# Side-chain recognition between a minibinder and FlgN

An isoleucine stands in a loop of the FlgN protein from Planctomycetota, between a glycine and a tyrosine, offering a branched hydrocarbon surface beside polar backbone groups. This loop and the nearby helices form the site for a 69-residue, three-helix minibinder. All structures and binding outcomes here are predictions, with no affinity measurements behind them.

Target sequence: MNQQTERLGVLVERQLQLESGVADALDALNDEMAALLDNSGIYGPQQSDLQQLSPLMETLQHRQADSRKSRRILSRYVGAKATGGTDAADTPSEVDDRLTSIKTILATLPPAESKRLDASRRQLHDRLVAAQQRLTANQVVIFYSTEFHRRYLLGVLQCDVDEASYQADGQSFKLPTEKIIGRNC

Starting binder: SKELLRQARKALADGWNAAKRSDAPEEKFNKFMKVFEEFLEAMEAGASEEELERLVKEMWDLVEEIQSE

This is the structural model for those sequences.
């Protein structure tokens, strides 16, 4: 094994370790989102509870940045052209692209090392895809739970405004009747 | 109940992932979302557990329709 091939193997293994750290951060974020949902009422987690996600999101963003930096180094080392290499978004298609490009690099390594690292790559790919799908689903559930509350309130306010129910002198709003909510203002 | 809310949220998660994978007609997912909103309204209004269970079943039937696309 020449010195360039040995260094490439080290860089690939480091890249996979960084991507495993991203998966760990996604799992932690997803677990906390699930816990917040389980402890919430029909309107979803309150904003103050959602702020508990901030440190987990910061950790995820940090690890994603480290992974991107490492990938750029790996790409330069193998002479691969960076394909617009400033993408910051981690969508499901970007996850597939990142780990698929590693598969191509693995084909240039010694067979035993290539086989070992490819097994790790495939397991990690499946894990990252699942974690990203779980994150999106959690976001959708949180969004539609809280959006239902916001839409209900906005529908009430819009109907009240349309009926000239706005009152001067700081009188409190009252919730509209079922009739008003059902009008689809 | 808390268990039915959890089931409705799981149906939403599964329905979303199914709709995204299949490029299912927007109409079917929108129909699911109307039932999900109806479930939340019924739960807020204190509807019977039987009515809530009916709505959860309807949600899962719609998820199955989306998954079969």
């Amino acid at each position: 094994m020449n010195q360039q091939t040995e260094r490439l193997g080290v860089l690939v293994e480091r890249q996979l370790q960084l991507e495993s750290g991203v998966a760990d951060a996604l799992d932690a974020l997803n677990d906390e989102m699930a816990a917040l949902l389980d402890n919430s009422g029909i309107y979803g987690p309150q904003q103050s509870d959602l702020q508990q996600l901030s440190p987990l999101m910061e950790t995820l963003q940090h690890r994603q940045a480290d992974s991107r930096k490492s990938r750029r180094i790996l790409s330069r080392y193998v002479g691969a052209k960076a394909t617009g290499g400033t993408d910051a978004a981690d969508t499901p298609s970007e996850v597939d692209d990142r780990l698929t490009s590693i598969k191509t690099i693995l084909a240039t390594l010694p067979p035993a090392e290539s086989k070992r690292l490819d097994a790790s790559r495939r397991q990690l790919h499946d894990r990252l895809v699942a974690a990203q799908q779980r994150l999106t689903a959690n976001q959708v559930v949180i969004f539609y739970s809280t959006e239902f509350h916001r839409r209900y309130l906005l529908g009430v306010l819009q109907c009240d405004v349309d009926e000239a129910s706005y009152q001067a002198d700081g009188q409190s709003f009252k919730l509209p009747t079922e009739k008003i909510i059902g009008r689809n203002c | 109940s808390k268990e039915l809310l959890r089931q409705a949220r799981k149906a939403l998660a599964d329905g979303w992932n199914a709709a995204k994978r299949s490029d299912a007609p927007e109409e079917k997912f929108n129909k699911f979302m109307k039932v999900f909103e109806e479930f939340l309204e019924a739960m807020e209004a204190g509807a019977s557990e039987e009515e809530l269970e009916r709505l959860v079943k309807e949600m899962w039937d719609l998820v199955e329709e989306i998954q079969s696309e």

From binder helix 1, Arg9 hydrogen-bonds to the target's loop, while Leu12 and Trp16 rest against target Val140 and its neighbours. From helix 2, Leu40 and Met43 meet the loop isoleucine, Ile42, and Glu37 forms a salt bridge with target Arg151. Each mutant is made from, and compared with, the incumbent, the best design so far.

## Glu41→Phe

Predicted binding is essentially unchanged. The binder's glutamate lies against target Phe148, whereas phenylalanine meets Tyr152 instead. Trading one aromatic partner for another apparently gains nothing, and Glu41 stays.

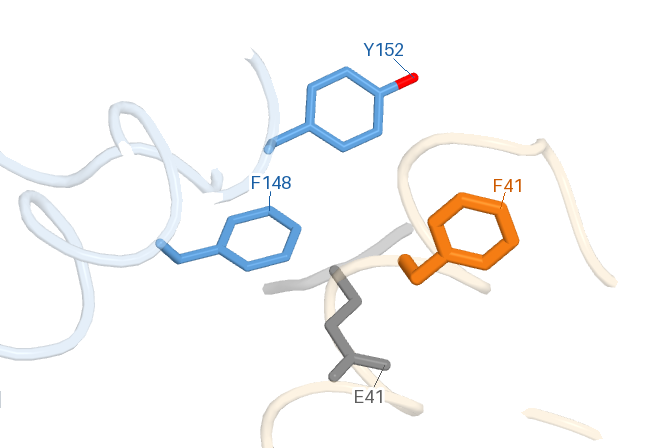
Glu41→Phe beside target Phe148 and Tyr152, with the old side chain gray, the new one orange and target residues blue. Throughout, dashed lines are the polar contacts of just the one model drawn; only those that persist from model to model count as bonds in the text.

## Arg9→Leu/Phe36→Thr

This mutant is predicted to bind far more weakly and cannot be placed reliably on the target. Leucine cannot reproduce Arg9's hydrogen bonds to target Ser40 and the backbone of Leu37 and Gly41. Binder Phe36 only grazes target Tyr144, but either mutation could contribute.

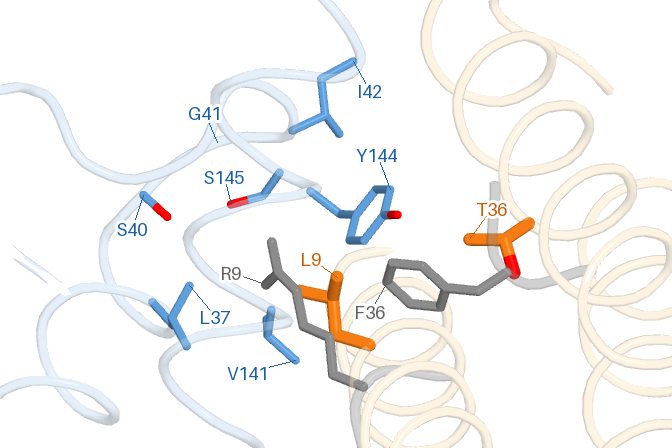
Arg9→Leu/Phe36→Thr near target Leu37, Ser40, Gly41 and Tyr144.

## Leu5→Glu/Arg6→Lys

The predicted effect is strongly negative, and no dependable binding mode emerges. In the incumbent, Leu5 skims target Ser40, Gly41 and Ile42, and Arg6 lightly touches target Asp38. Lysine preserves the positive charge, making glutamate the likelier cause, though this pair cannot establish that.

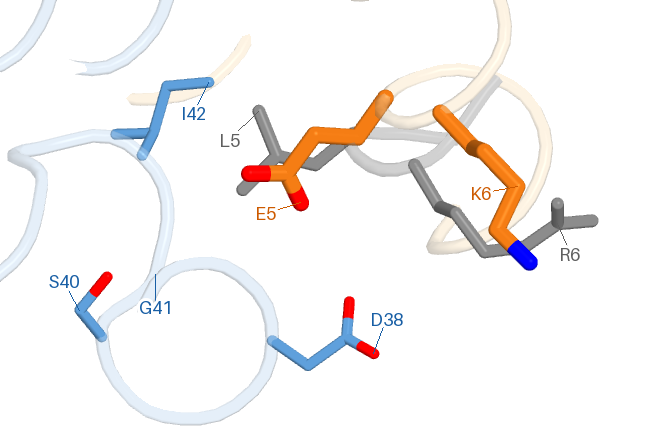
Leu5→Glu/Arg6→Lys with target Asp38, Ser40, Gly41 and Ile42.

## Leu12→Glu

The mutation is predicted to impair binding severely. Binder Leu12 covers target Val140 and Val141; with glutamate, the complex has no well-defined arrangement. Burying a carboxylate against valines probably strips away its water without supplying a polar partner.

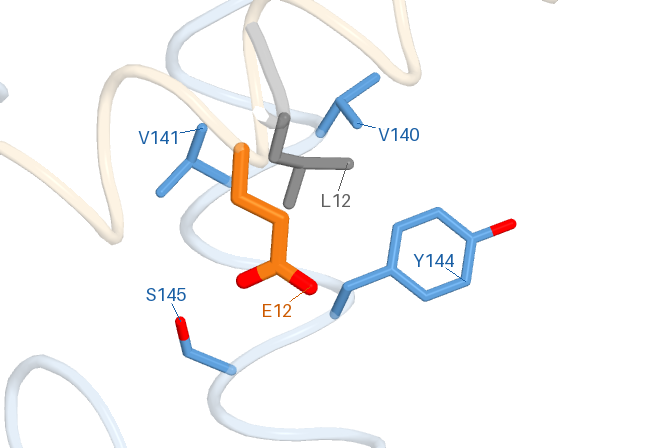
Leu12→Glu, superimposed on the earlier pose, beside target Val140 and Val141.

## Arg9→Met

Much weaker binding is predicted, and the binder's placement becomes uncertain. Methionine could in principle cover target Val141 as arginine does, but its side chain cannot donate hydrogen bonds to Leu37, Ser40 or Gly41. This single mutation points to the guanidinium group as the important feature.

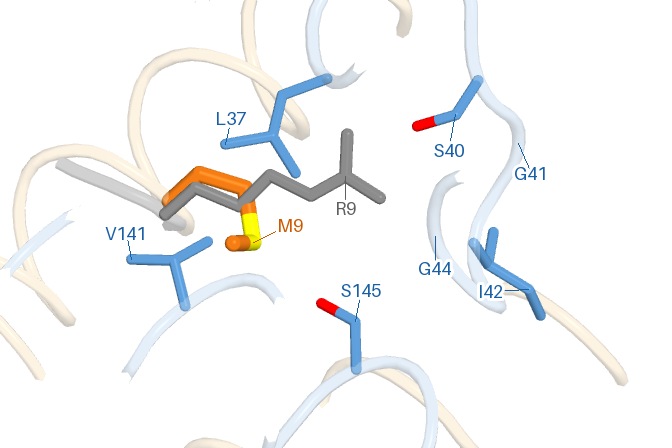
Arg9→Met, superimposed on the earlier pose, near target Leu37, Ser40, Gly41 and Val141.

## Glu44→Asp

This mutant is predicted to bind more tightly and becomes the incumbent. On binder helix 2, glutamate hydrogen-bonds to target Tyr43, whereas aspartate settles against Ile42. The charge is unchanged, so the shorter side chain may simply fit the loop better.

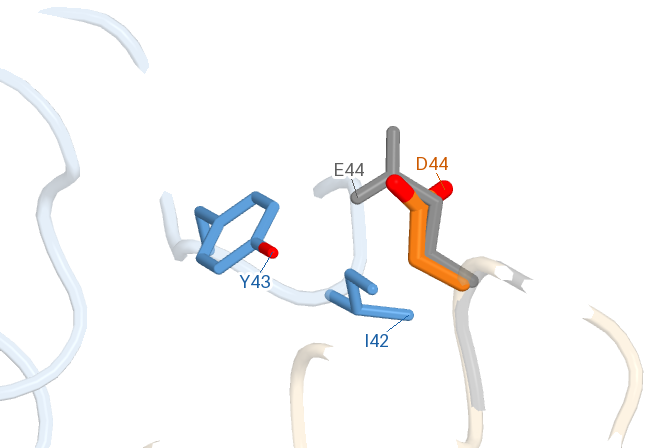
Glu44→Asp beside target Ile42 and Tyr43, with the old binder aligned to the new pose.

## Asp23→Trp

The predicted effect is negative. Neither residue at this binder loop position makes lasting contact with the target, yet the binder shifts, bringing its Phe29 against target Tyr144 and Phe173. The contacts do not explain the loss, and Asp23 stays.

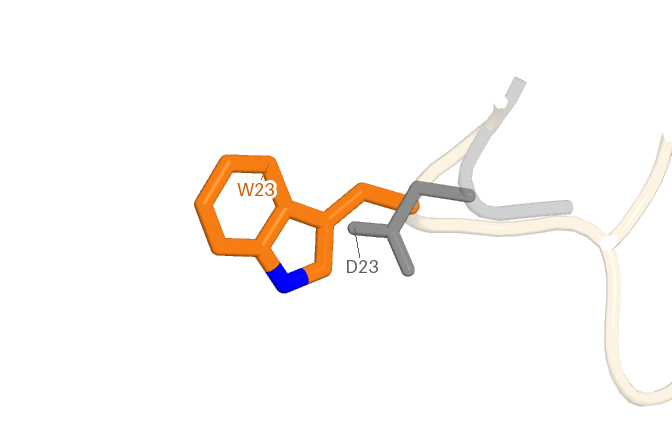
Asp23→Trp, with no target residue near enough to draw.

## Phe29→Tyr/Leu40→Phe

Together these are predicted to impair binding. Binder position 29 has no persistent target partner before or after, while Phe40 presses on target Ile42, which leucine only brushes in the incumbent. The binder moves, perhaps to accommodate added bulk, but the two effects cannot be separated.

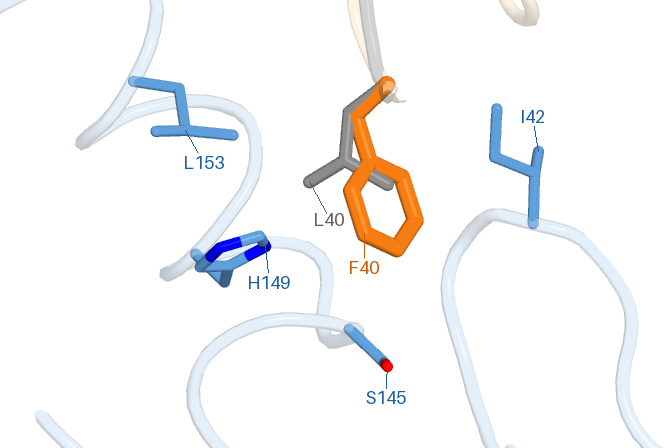
Leu40→Phe with target Ile42, Ser145, His149 and Leu153.

## Leu5→Glu

The mutant is predicted to bind far more weakly. Although binder Leu5 makes only slight contact with target Ile42, glutamate leaves no reliable docking arrangement, even without the earlier Arg6→Lys. A negative charge seems poorly tolerated beside this part of the loop.

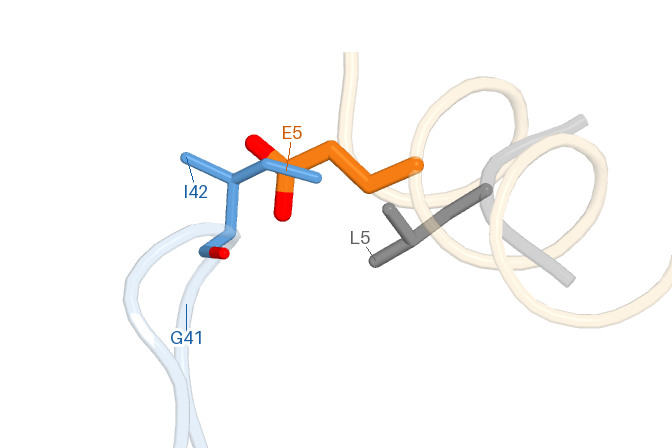
Leu5→Glu next to target Gly41 and Ile42.

## Lys2→Asp

Weaker binding is predicted. The faint contact between binder Lys2 and target Asp38 disappears, and the binder changes position. Reversing the charge plausibly turns a mild attraction into repulsion.

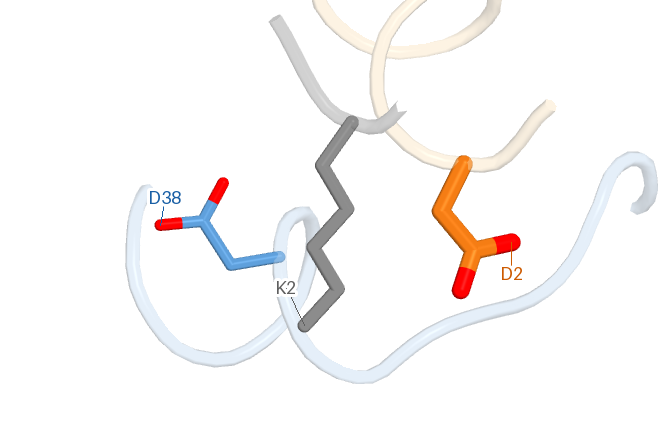
Lys2→Asp and target Asp38.

## Gly15→Ala/Ala24→Asn

The predicted effect is strongly positive, and both mutations pass into the incumbent. Neither position steadily touches the target, before or after. Binder Trp16, however, gains contact with target Lys179 and Ile181 and a hydrogen bond to the Lys179 backbone. Alanine favors helices more than glycine does and may steady the adjacent tryptophan, though the loop mutation could also be responsible.

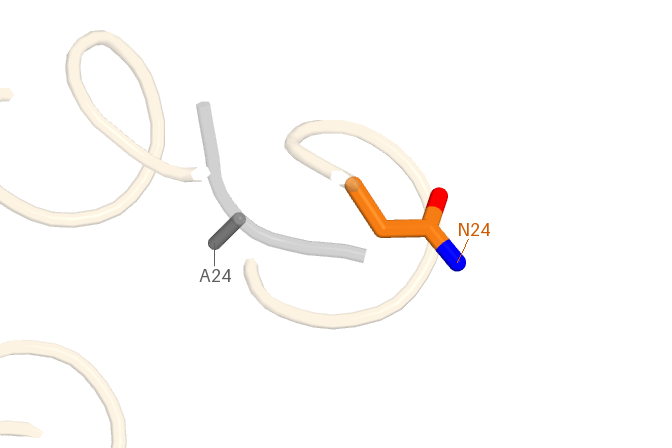
Ala24→Asn, with no target residue near enough to draw.

## Phe36→Trp/Glu41→Ile

This pair is predicted to impair binding. Locally, little changes: binder Trp36 only skirts target Tyr144 and Ser145, and Ile41 keeps the contact with target Phe148. Farther away, binder Trp16 loses its hold on Lys179 and Ile181, a plausible cost that cannot be assigned to either mutation alone.

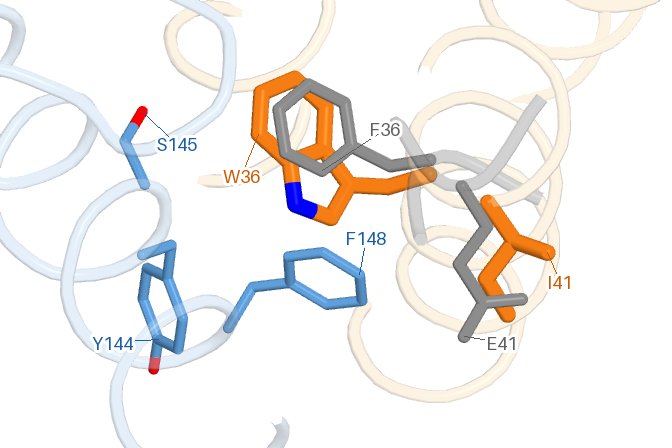
Phe36→Trp/Glu41→Ile near target Tyr144, Ser145 and Phe148.

## Asn17→Phe/Ser68→Asn

Tighter binding is predicted, and this mutant replaces the incumbent. Where binder Asn17 has no regular partner, phenylalanine lies across target Gln133, Thr136 and Ala137. Position 68, on binder helix 3, remains out of contact, so the added packing is the likelier explanation, although it is not tested alone.

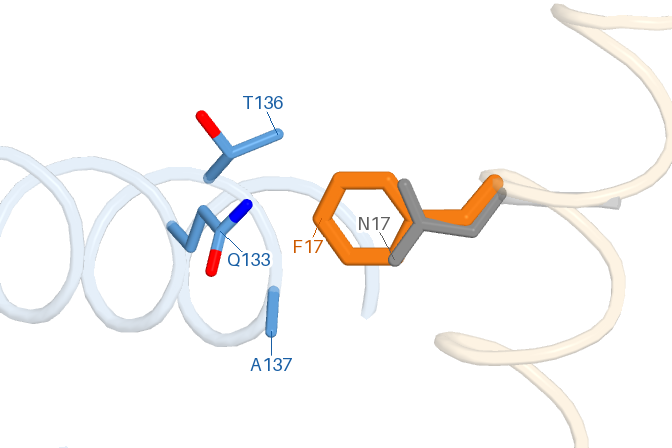
Asn17→Phe with target Gln133, Thr136 and Ala137.

## Trp16→Glu/Asp44→Leu

The predicted effect is large and negative. Glutamate gives up the tryptophan's contacts with target Thr136, Val140, Lys179 and Ile181. Leucine loses those of Asp44, which in the incumbent touches target Ile42 and hydrogen-bonds to Tyr43. The binder shifts, and its Phe17 and Glu37 also lose packing. Both mutations may share the blame.

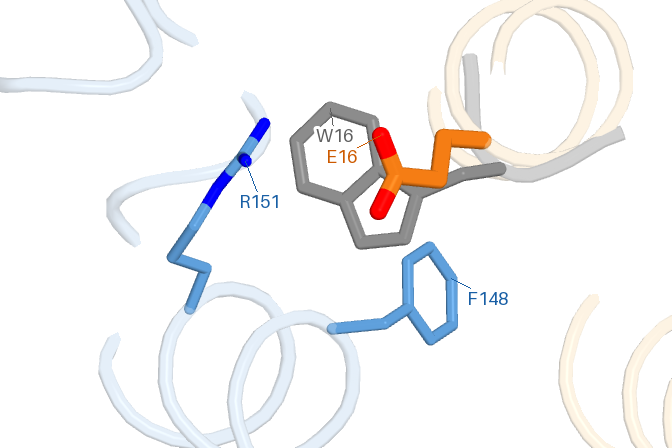
Trp16→Glu with target Phe148 and Arg151, the old binder aligned to the new pose.

## Arg9→Met/Met33→Ser

This mutant is predicted to bind much more weakly. Binder Met9 touches target Leu37 and Val141 but lacks arginine's hydrogen bonds, and Ser33 loses methionine's contact with target Tyr144. As the binder moves, its Leu40 and Asp44 lose their packing against target Tyr43. The result echoes Arg9→Met alone, leaving serine's share unknown.

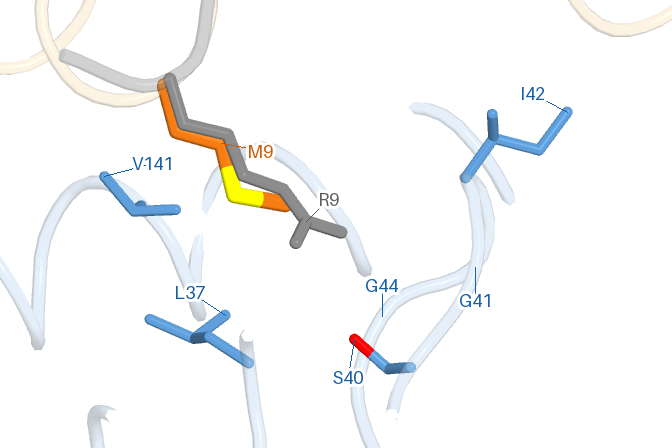
Arg9→Met near target Leu37, Ser40, Gly41 and Val141.

## Ala13→Phe/Met43→Phe

These mutations are predicted to impair binding greatly. Binder Phe13 spreads beyond alanine's partner, target Ala137, onto Thr136 and Val140, while position 43 still meets target Ile42. However, binder Phe17 loses Thr136 and Ala137, and Asp44 loses its hydrogen bond to target Tyr43. The rings at 13 and 17 may compete for one surface, though Phe43 could also contribute.

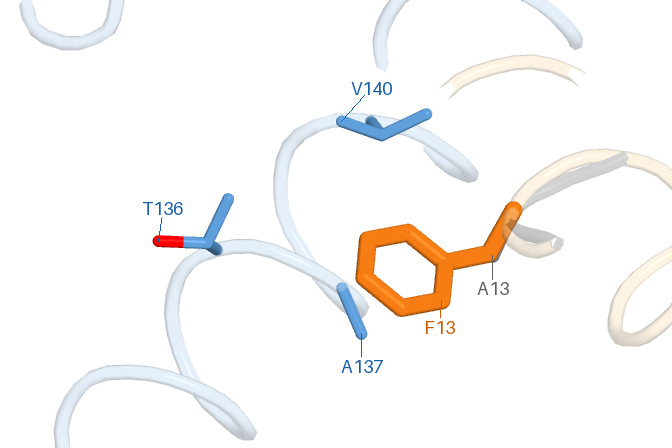
Ala13→Phe beside target Thr136, Ala137 and Val140.

## Lys20→Asp

The predicted effect is about neutral, and the incumbent stands. Binder Lys20 hydrogen-bonds to the backbone of target Glu178, while aspartate finds no lasting partner. That bond apparently contributes little, perhaps because water readily replaces it.

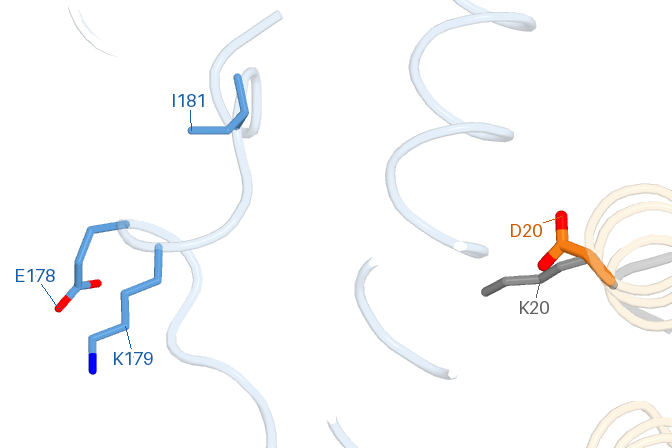
Lys20→Asp near target Glu178, Lys179 and Ile181.

## The resulting design

The best design overall carries Gly15→Ala/Asn17→Phe/Ala24→Asn/Glu44→Asp/Ser68→Asn. It is predicted to bind far more tightly than the starting binder, with a confidently modelled interface.

Final sequence: SKELLRQARKALADAWFAAKRSDNPEEKFNKFMKVFEEFLEAMDAGASEEELERLVKEMWDLVEEIQNE

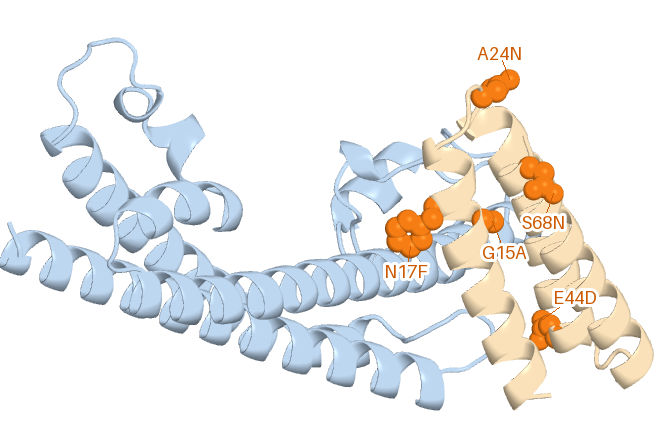
The final complex, with the target pale blue, the binder pale orange and side chains that differ from the start as orange spheres.

## What FlgN wants from a binder

On helix 1, the predictions favor arginine at position 9, donating hydrogen bonds around target Leu37, Ser40 and Gly41, within an otherwise largely hydrophobic face. Leu5 lies beside target Ile42, and Leu12 covers target Val140 and Val141. Trp16 bridges target Thr136 and Val140 to Lys179 and Ile181, apparently helped by the Ala15/Asn24 pair. An aromatic ring at 17 seems to extend this face, provided position 13 stays small.

On helix 2, the favored design places a short acid at 44 against target Ile42 and Tyr43. It also keeps flexible nonpolar side chains at 33, 40 and 43, and Glu37 opposite target Arg151, although none of these is tested alone. Position 41 tolerates phenylalanine, as position 20 on helix 1 tolerates aspartate.

The predictions disfavor acids at binder positions 2, 5 and 12, and nonpolar replacements for Arg9. They also disfavor tryptophan at 23 and, on the evidence of paired mutations only, added bulk at 13, 29, 36, 40 or 43. A new contact is best judged together with the existing ones it may displace.